Designing a minibinder against a DinB-like domain

The target was a DinB-like domain-containing protein from Planctomycetota, possibly a single domain of it, and the binder was a helical minibinder of 77 residues.

Target sequence: MIGSMIADSARMSVGYAERLLKDVSASQFARFAEVDGKLIESNHPAFILGHLSLYPSRVVSELGADASSIMPSSKFEALFAPSATCLDDPEGKLYPAMNEITDKFFAAHQVAIDVLMSCDDQAFAAANTNERLKAKFATIGSAHAFYLGGHAMLHMGQFSAWRRAMGIGAA

Starting binder: GDDDDLDKMFILYAQLGFMLFIADNSDDDEDDEESLKDFLKAVLELNGDFDEDSSYKELLTAFMKMDVDEFEENFFS

Structure prediction before any mutation:
């Protein structure tokens, strides 16, 4: 079952995010890491989890299910889209609160996992209608596997590196 | 070509992210950093941006400075 295979990968990334969040404070969450007195302009966890939260609603909608409970606002999407620039937020005024971002991340992935588990394999064979994605992914199922699997994991690696650079350590 | 190089960098970034996941399952912080340092050297050497005397912190910083957002955008362009 294609849906359960994708859901298994998504659960791995979600479980890793839970571990990565351990000992991360709200005051660190949207901050660039610093190594030997130098700020490293690399995505911080607020941007990482906000960015990853954009994809579950697209997956759910493309499978023909109701994504309304996890649909990002236009403001949230503008902050975390691939074209957005991650900014250091020392005053806590640029990004939503840590709990808002983490709640959205986990809720969005849980709804998507539930929908993935309920779909017949034929649902994933639909042609991908997104022109930017069609060159790499002929079917929506291939794109779903990427965005809830490898794409999520590569950004979790970014989060892991941030933790280590912040001095929080390995998850 | 250039598109092929950017695709390789995207895949390289994903491999490094997965290795950090595996390292995070290590119980030994000292062994974790040494093993990760060796892996970072091997992967970054394939890209040609390797300094043989680089410290763990320098290699970690080099990984973090990789522009994953640029790679992701170009992968789908």
């Amino acid at each position: 079952m294609i849906g359960s295979m994708i859901a298994d990968s998504a659960r791995m990334s979600v479980g890793y995010a839970e571990r990565l969040l351990k000992d991360v404070s709200a005051s660190q969450f949207a901050r660039f890491a610093e190594v030997d007195g130098k700020l490293i302009e690399s995505n911080h966890p607020a941007f990482i989890l906000g960015h990853l939260s954009l994809y579950p609603s697209r997956v759910v909608s493309e499978l023909g299910a109701d994504a309304s409970s996890i649909m990002p606002s236009s403001k949230f999407e503008a902050l975390f889209a691939p074209s957005a620039t991650c900014l250091d937020d020392p005053e806590g005024k640029l990004y939503p609160a840590m709990n808002e971002i983490t709640d959205k991340f986990f809720a969005a992935h849980q709804v998507a996992i539930d929908v993935l588990m309920s779909c017949d394999d034929q649902a994933f064979a639909a042609a991908n209608t997104n022109e930017r994605l069609k060159a790499k992914f002929a079917t929506i199922g291939s794109a779903h596997a990427f965005y809830l699997g490898g794409h999520a994991m590569l950004h979790m690696g970014q989060f892991s590196a941030w933790r280590r650079a912040m001095g929080i350590g390995a998850a | 070509g250039d598109d092929d190089d950017l695709d390789k960098m995207f895949i390289l970034y994903a491999q490094l992210g997965f290795m950090l996941f595996i390292a995070d399952n290590s119980d030994d912080d000292e062994d974790d950093e040494e093993s990760l340092k060796d892996f970072l050297k091997a992967v970054l050497e394939l890209n040609g941006d390797f300094d043989e005397d680089s410290s763990y912190k320098e290699l970690l910083t080099a990984f973090m400075k990789m522009d994953v957002d640029e790679f992701e955008e170009n992968f789908f362009s």

All structures and binding outcomes described here came from computational prediction, and none was measured.

The starting design laid helix 1 along the target helix that carries Leu154, Gly157, Ala161 and Arg164. Binder Phe10, Tyr13, Phe18 and Phe21 supplied aromatic packing, while binder Asp24 made polar bonds to target Tyr16, Ser160 and Arg164. From helix 3, binder Leu60 and Met64 covered target Ala161 and Ala165. Helix 4 set binder Phe76 among target Leu133, Phe137 and Phe146.

Each round made one or two swaps in the parent, meaning the best binder so far, and was judged against it.

1. With L20F and K65Q, predicted affinity rose, and both swaps were carried forward. In helix 1, Phe20 kept the leucine's contacts with target Gly157, Ala161 and Arg164, adding packing on Ser160 and a backbone hydrogen bond to Tyr16. Binder Gln65 removed a positive charge that had sat near target Lys38. Broader packing and reduced repulsion were both plausible causes, and this round could not separate them.

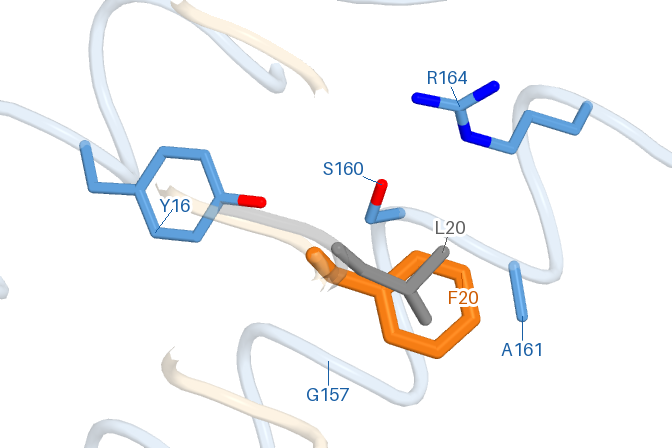
L20F, with the old side chain in gray, the new one in orange, and target Tyr16, Gly157, Ser160, Ala161 and Arg164 in blue. These views use one predicted model apiece and draw its polar contacts as dashes; a bond that most other predictions lack is treated as absent in the text.

2. D7E and F75L were predicted to weaken binding, so the parent stayed. Glu7 in helix 1 preserved the salt bridge to target Lys136. In helix 4, Phe75 had rested on that same lysine, whereas Leu75 only grazed it and target Phe146. Helix 1 also lost some packing, although contacts appeared elsewhere. Removal of the ring seemed the likelier cause, but neither swap was tested alone.

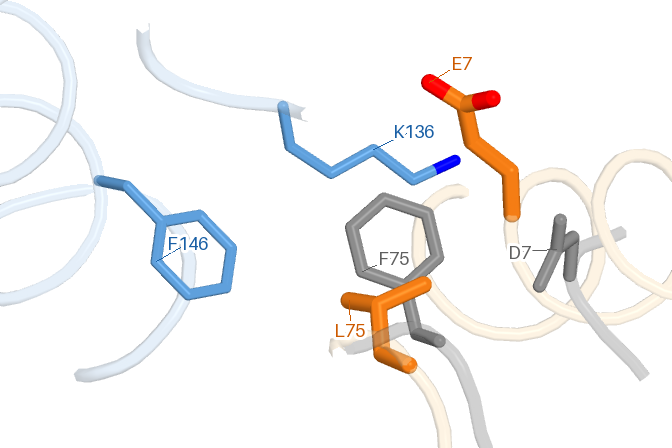
F75L and D7E beside target Lys136 and Phe146.

3. E73D left predicted affinity about the same and was not adopted. Glu73 in helix 4 already formed a salt bridge with target Arg132 in this parent. The shorter aspartate kept it and added a backbone hydrogen bond, suggesting that either acid could serve.

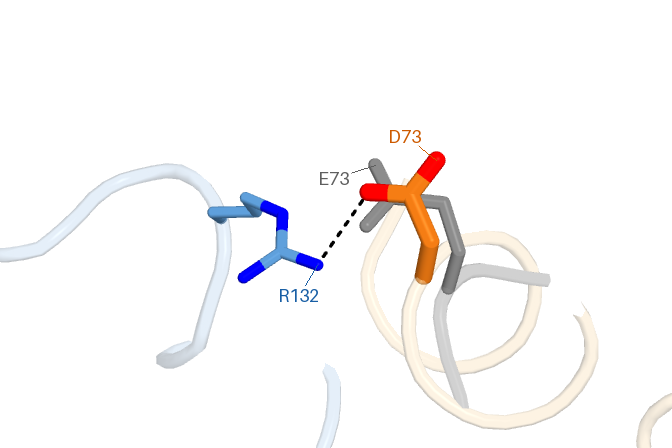
E73D beside target Arg132.

4. After A14M and F18Y, the modelled interface improved, and this variant became the parent. Both positions lay in helix 1. Ala14 had reached only target Leu154, while the longer methionine also reached Phe146 and Gly150. Binder Tyr18 kept the contact with target Met153 and added Met12 and Gly150. Glycine leaves a hollow on a helix surface, and the two larger side chains probably helped to cover it.

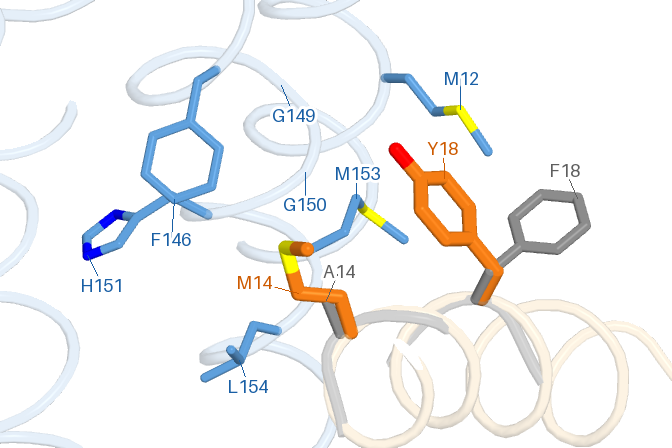
A14M and F18Y among target residues including Met12, Phe146, Gly150, Met153 and Leu154.

5. G17V and T61Q were predicted to destabilize the complex greatly and were discarded. Gly17 in helix 1 had lightly touched target Tyr16, Met153 and Gly157, and valine pressed against the latter two. In helix 3, Gln61 kept target Ile40 but lost Val35. Binder Phe10, Tyr13 and Met14 all lost packing too, so the branched valine may have wedged closely fitting helices apart, though the glutamine could have shared the blame.

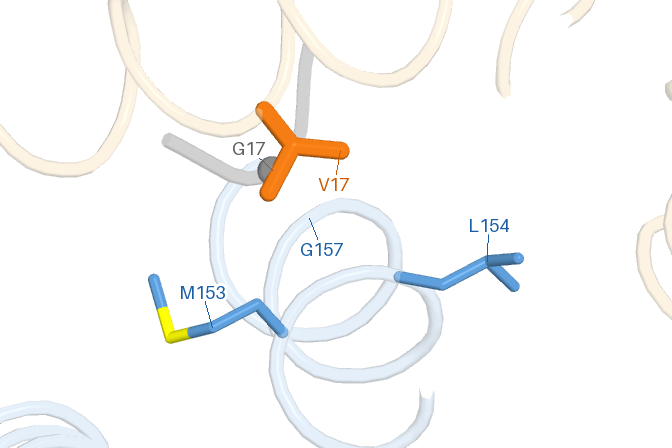
G17V opposite target Met153, Leu154 and Gly157.

6. Predicted affinity fell with L36F, and the parent was retained. Leu36 in helix 2 had only brushed target Arg164, while phenylalanine lay against Ser160, Ala161 and Arg164. The binder shifted, however, and its Phe10 and Tyr13 came off target Leu154. The ring apparently crowded a patch that binder Phe20 already covered, gaining local contact at the expense of the wider fit.

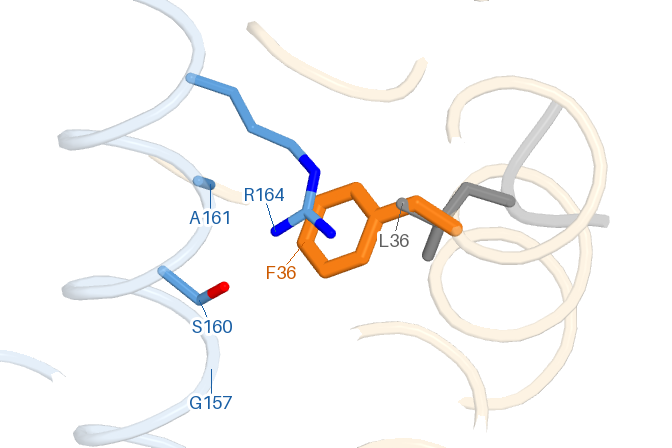
L36F with target Gly157, Ser160, Ala161 and Arg164.

7. Y56F made little difference to predicted binding and was not kept. Removing the hydroxyl from this helix 3 residue ended its hydrogen bond to target Arg164, and binder Phe20 and Asp24 each lost a contact as well. The bond seemed dispensable, perhaps because water competes well for such polar partners.

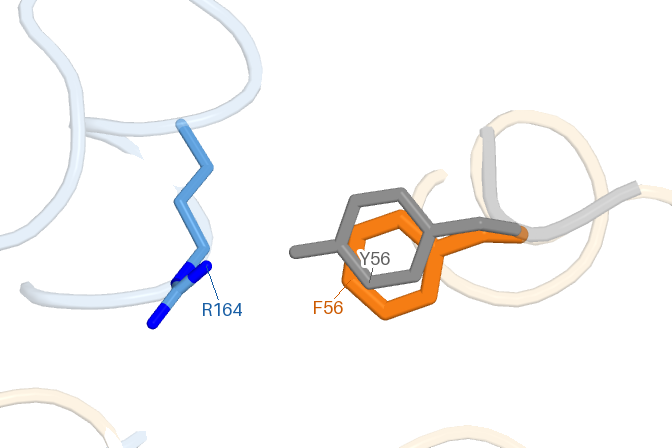
Y56F next to target Arg164.

8. With M14L, predicted affinity held roughly steady, so methionine remained. Leucine still reached from helix 1 to target Phe146 and Leu154, but no longer to Gly150. This suggested that covering the two hydrophobic side chains mattered more at this position than touching the glycine.

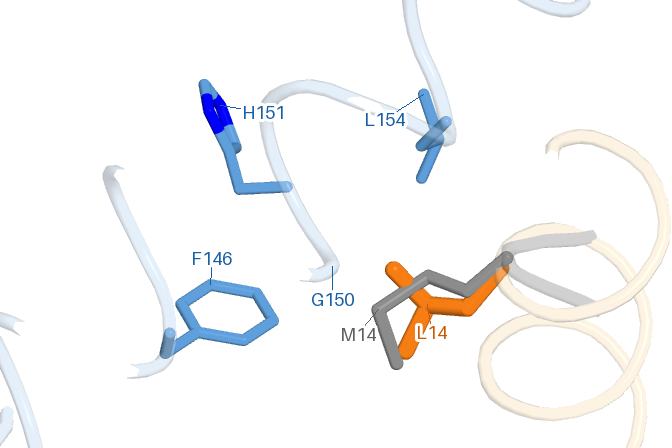
M14L among target Phe146, Gly150, His151 and Leu154.

9. F20L and T61I made the modelled interface deteriorate sharply, and neither was retained. Returning to leucine in helix 1 gave up contact with target Ala161, while Ile61 in helix 3 met target Val35 and Ile40 just as threonine had. Binder Tyr13 and Leu60 also lost some packing. Together with round 1, this pointed toward the missing ring, without isolating its effect.

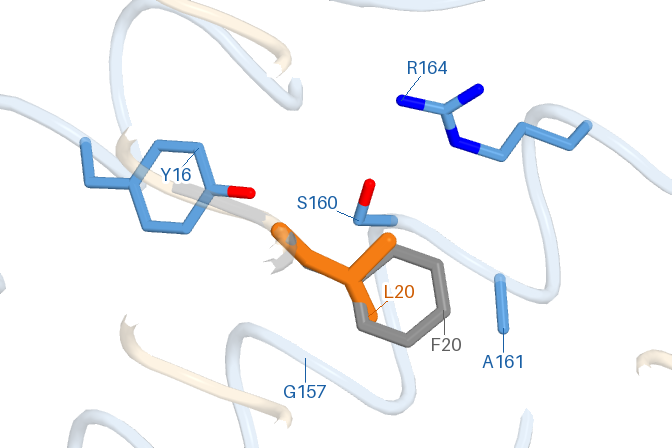
F20L with target Tyr16, Gly157, Ser160, Ala161 and Arg164.

10. L60A was predicted to weaken binding severely and was rejected. Leu60 had extended from helix 3 onto target Ala161, Arg164 and Ala165. With alanine, the binder could not be placed reliably, so there were no new contacts to interpret. The target's small alanines probably needed a substantial side chain opposite them to close the gap.

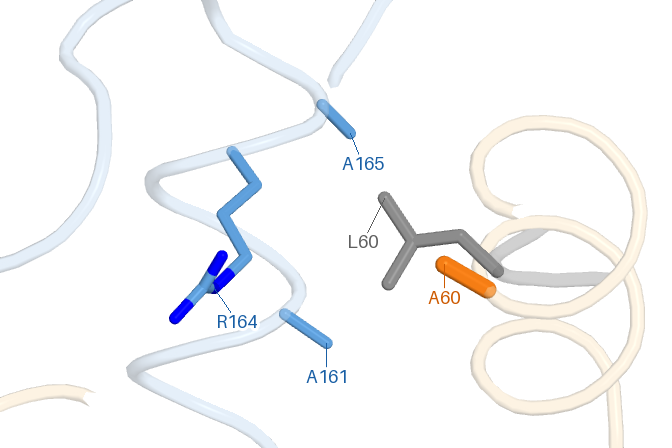
L60A facing target Ala161, Arg164 and Ala165.

11. E73D and N74A were predicted to stabilize the complex, and both entered the parent. In helix 4, Glu73 had by now only a marginal contact with target Arg132. Asp73 formed a salt bridge to it, as did binder Glu72. Neither Asn74 nor Ala74 touched the target consistently. Since E73D alone had been neutral in an earlier parent, helix-favoring alanine may have helped to position the acids, or the aspartate may have mattered more in this background.

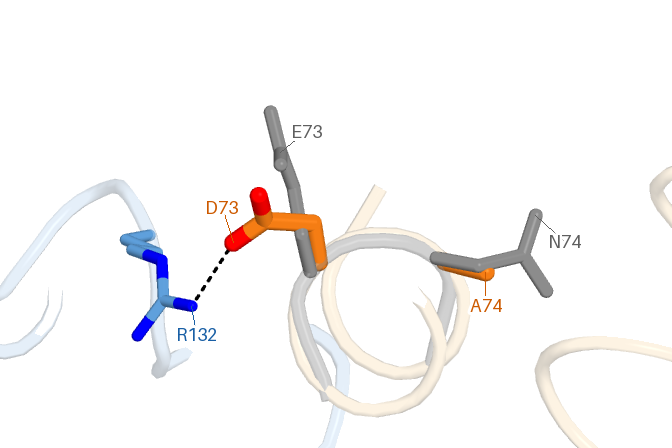
E73D and N74A with target Arg132.

12. With G17Q and M64Q, predicted affinity fell steeply, and the parent stood. No trustworthy arrangement of the complex emerged. Met64 in helix 3 had nestled among target Ile40, Ser42, Ala161, Trp162 and Ala165, a mostly nonpolar pocket likely to suit an amide poorly. Glutamine also added bulk at binder position 17, as valine had in round 5. Either swap could have been responsible.

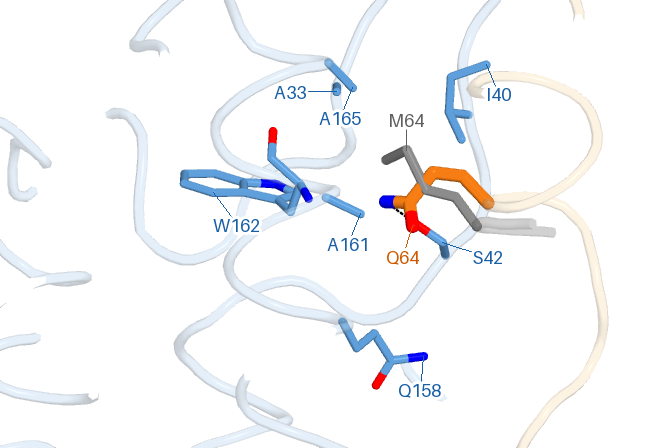
M64Q among target residues including Ile40, Ser42, Ala161, Trp162 and Ala165.

13. L60I was predicted to strengthen binding and was carried forward. Isoleucine kept helix 3 against target Ala161 and Arg164 but gave up Ala165. Elsewhere, binder Phe63 gained packing on target Gly157, binder Asn25 did so on target Arg19, and binder Thr61 left target Val35. Binder Glu33 replaced its neighbor Asp32 in a salt bridge to target Arg164. Moving the side chain's branch point apparently adjusted the surrounding fit, since its own contacts did not explain the gain.

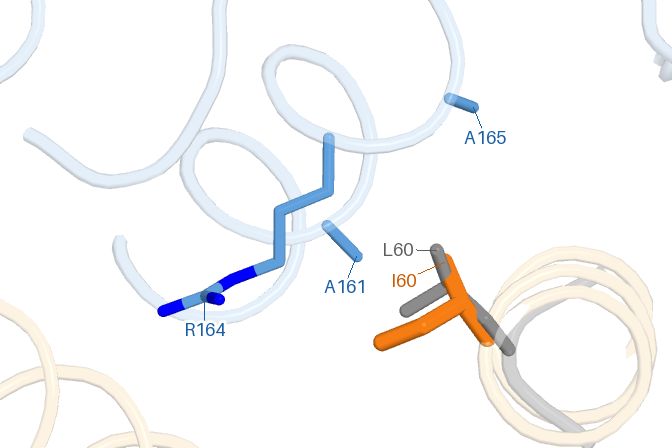
L60I facing target Ala161, Arg164 and Ala165.

14. F21Y and M64L left the modelled interface about as good as before, and the parent was unchanged. Tyr21 in helix 1 reproduced the phenylalanine's contacts with target Met12, Tyr16 and Met153. Leu64 in helix 3 occupied the methionine's pocket, losing only target Ala165. Keeping a ring at one site and a hydrophobic chain at the other appeared sufficient.

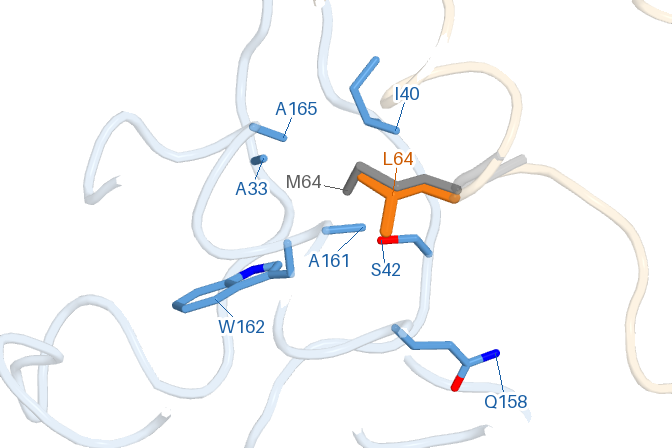
M64L among target residues including Ile40, Ser42, Ala161, Trp162 and Ala165.

15. M14E and F20L brought a large fall in predicted affinity and were dropped. In helix 1, Glu14 lost target Phe146 and placed a charge against Gly150 and Leu154, where shedding water was probably costly. Binder Leu20 again lost target Ala161. Both variants that reverted to Leu20 had now fared very badly, strengthening the case for phenylalanine, although the glutamate's share remained unknown.

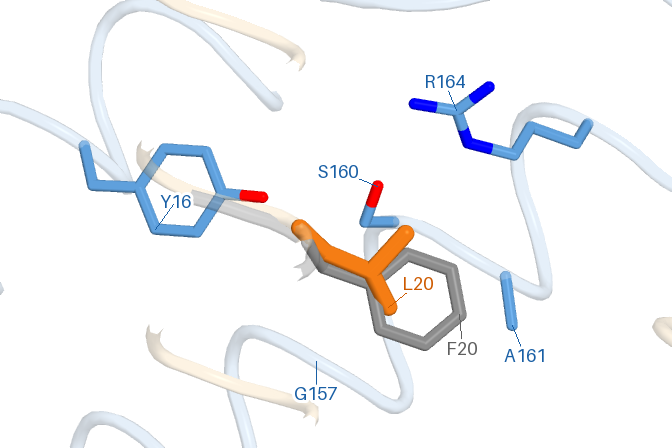
F20L beside target Tyr16, Gly157, Ser160, Ala161 and Arg164.

16. F21Y and T61I were predicted neither to strengthen nor to weaken binding appreciably, so neither was adopted. Binder Tyr21 again preserved the ring's contacts, and Ile61 in helix 3 added target Val35 to the existing contact with Ile40. Tolerance of isoleucine here suggested that F20L had been the main liability in round 9.

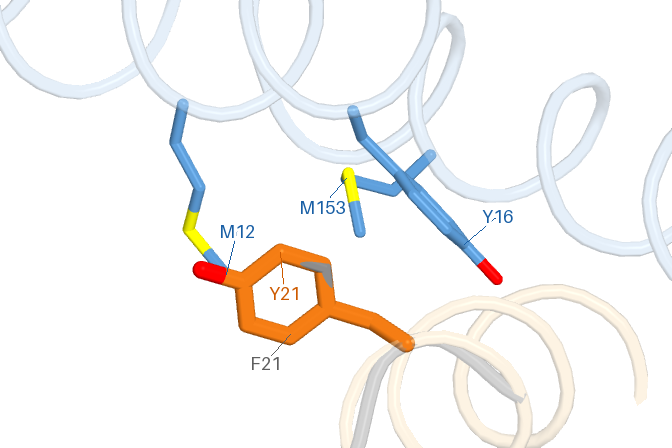
F21Y with target Met12, Tyr16 and Met153.

17. The modelled interface deteriorated with M14A and L36I, and the parent was kept. Ala14 in helix 1 retained target Leu154 but lost Phe146 and Gly150. Ile36 in helix 2 merely skimmed target Arg164, as leucine had, while binder Glu33 and Ile60 lost their contacts with that arginine. Reduced packing at position 14 was the simplest explanation, though an indirect effect of Ile36 remained possible.

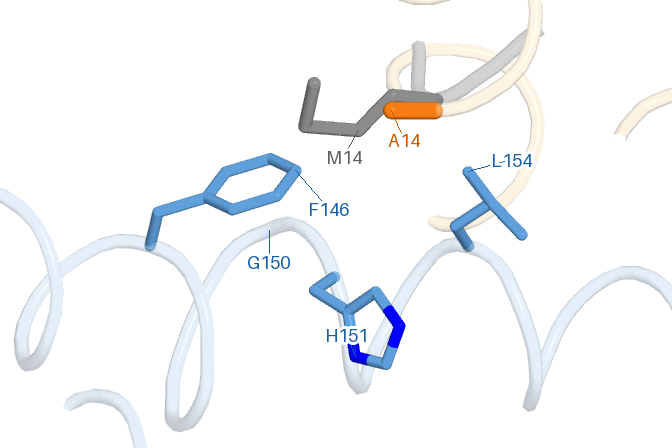
M14A among target Phe146, Gly150, His151 and Leu154.

The best design overall came from round 13 and carried A14M, F18Y, L20F, L60I, K65Q, E73D and N74A. Its interface was modelled with confidence, and its predicted binding was far better than that of the starting design.

Final binder: GDDDDLDKMFILYMQLGYMFFIADNSDDDEDDEESLKDFLKAVLELNGDFDEDSSYKELITAFMQMDVDEFEDAFFS

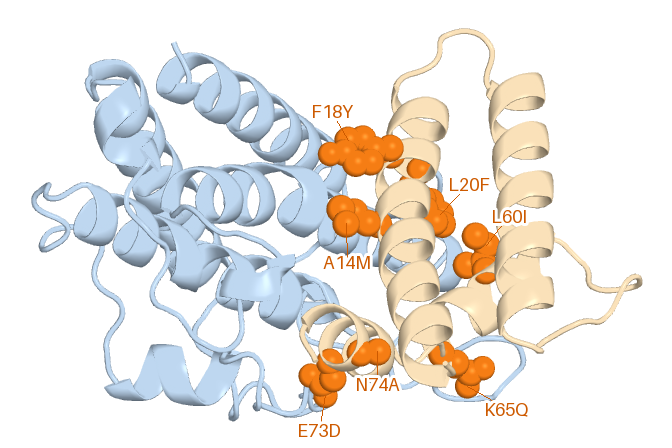
The whole final complex, with the target in pale blue, the binder in pale orange and the side chains that differ from the start as orange spheres.

Taken together, the predictions favored close hydrophobic coverage of the target surface from Phe146 to Ala165. On binder helix 1, that meant methionine or leucine at position 14, phenylalanine at 20, and aromatic rings at 18 and 21, alongside the unchanged Phe10, Tyr13 and polar Asp24. On helix 3, they favored isoleucine over leucine at 60 and accepted methionine or leucine at 64. Neutral glutamine at 65 near target Lys38, and acids at 72 and 73 facing target Arg132 with alanine at 74, completed the preferred pattern, while binder Phe75 and Phe76 supplied packing from helix 4.

The predictions argued most directly against alanine at binder position 60 and a bulky ring at 36. On the less certain evidence of paired swaps, they also favored keeping glycine at 17 and avoiding alanine or a negative charge at 14, a polar side chain at 64, and leucine in place of the rings at 20 and 75.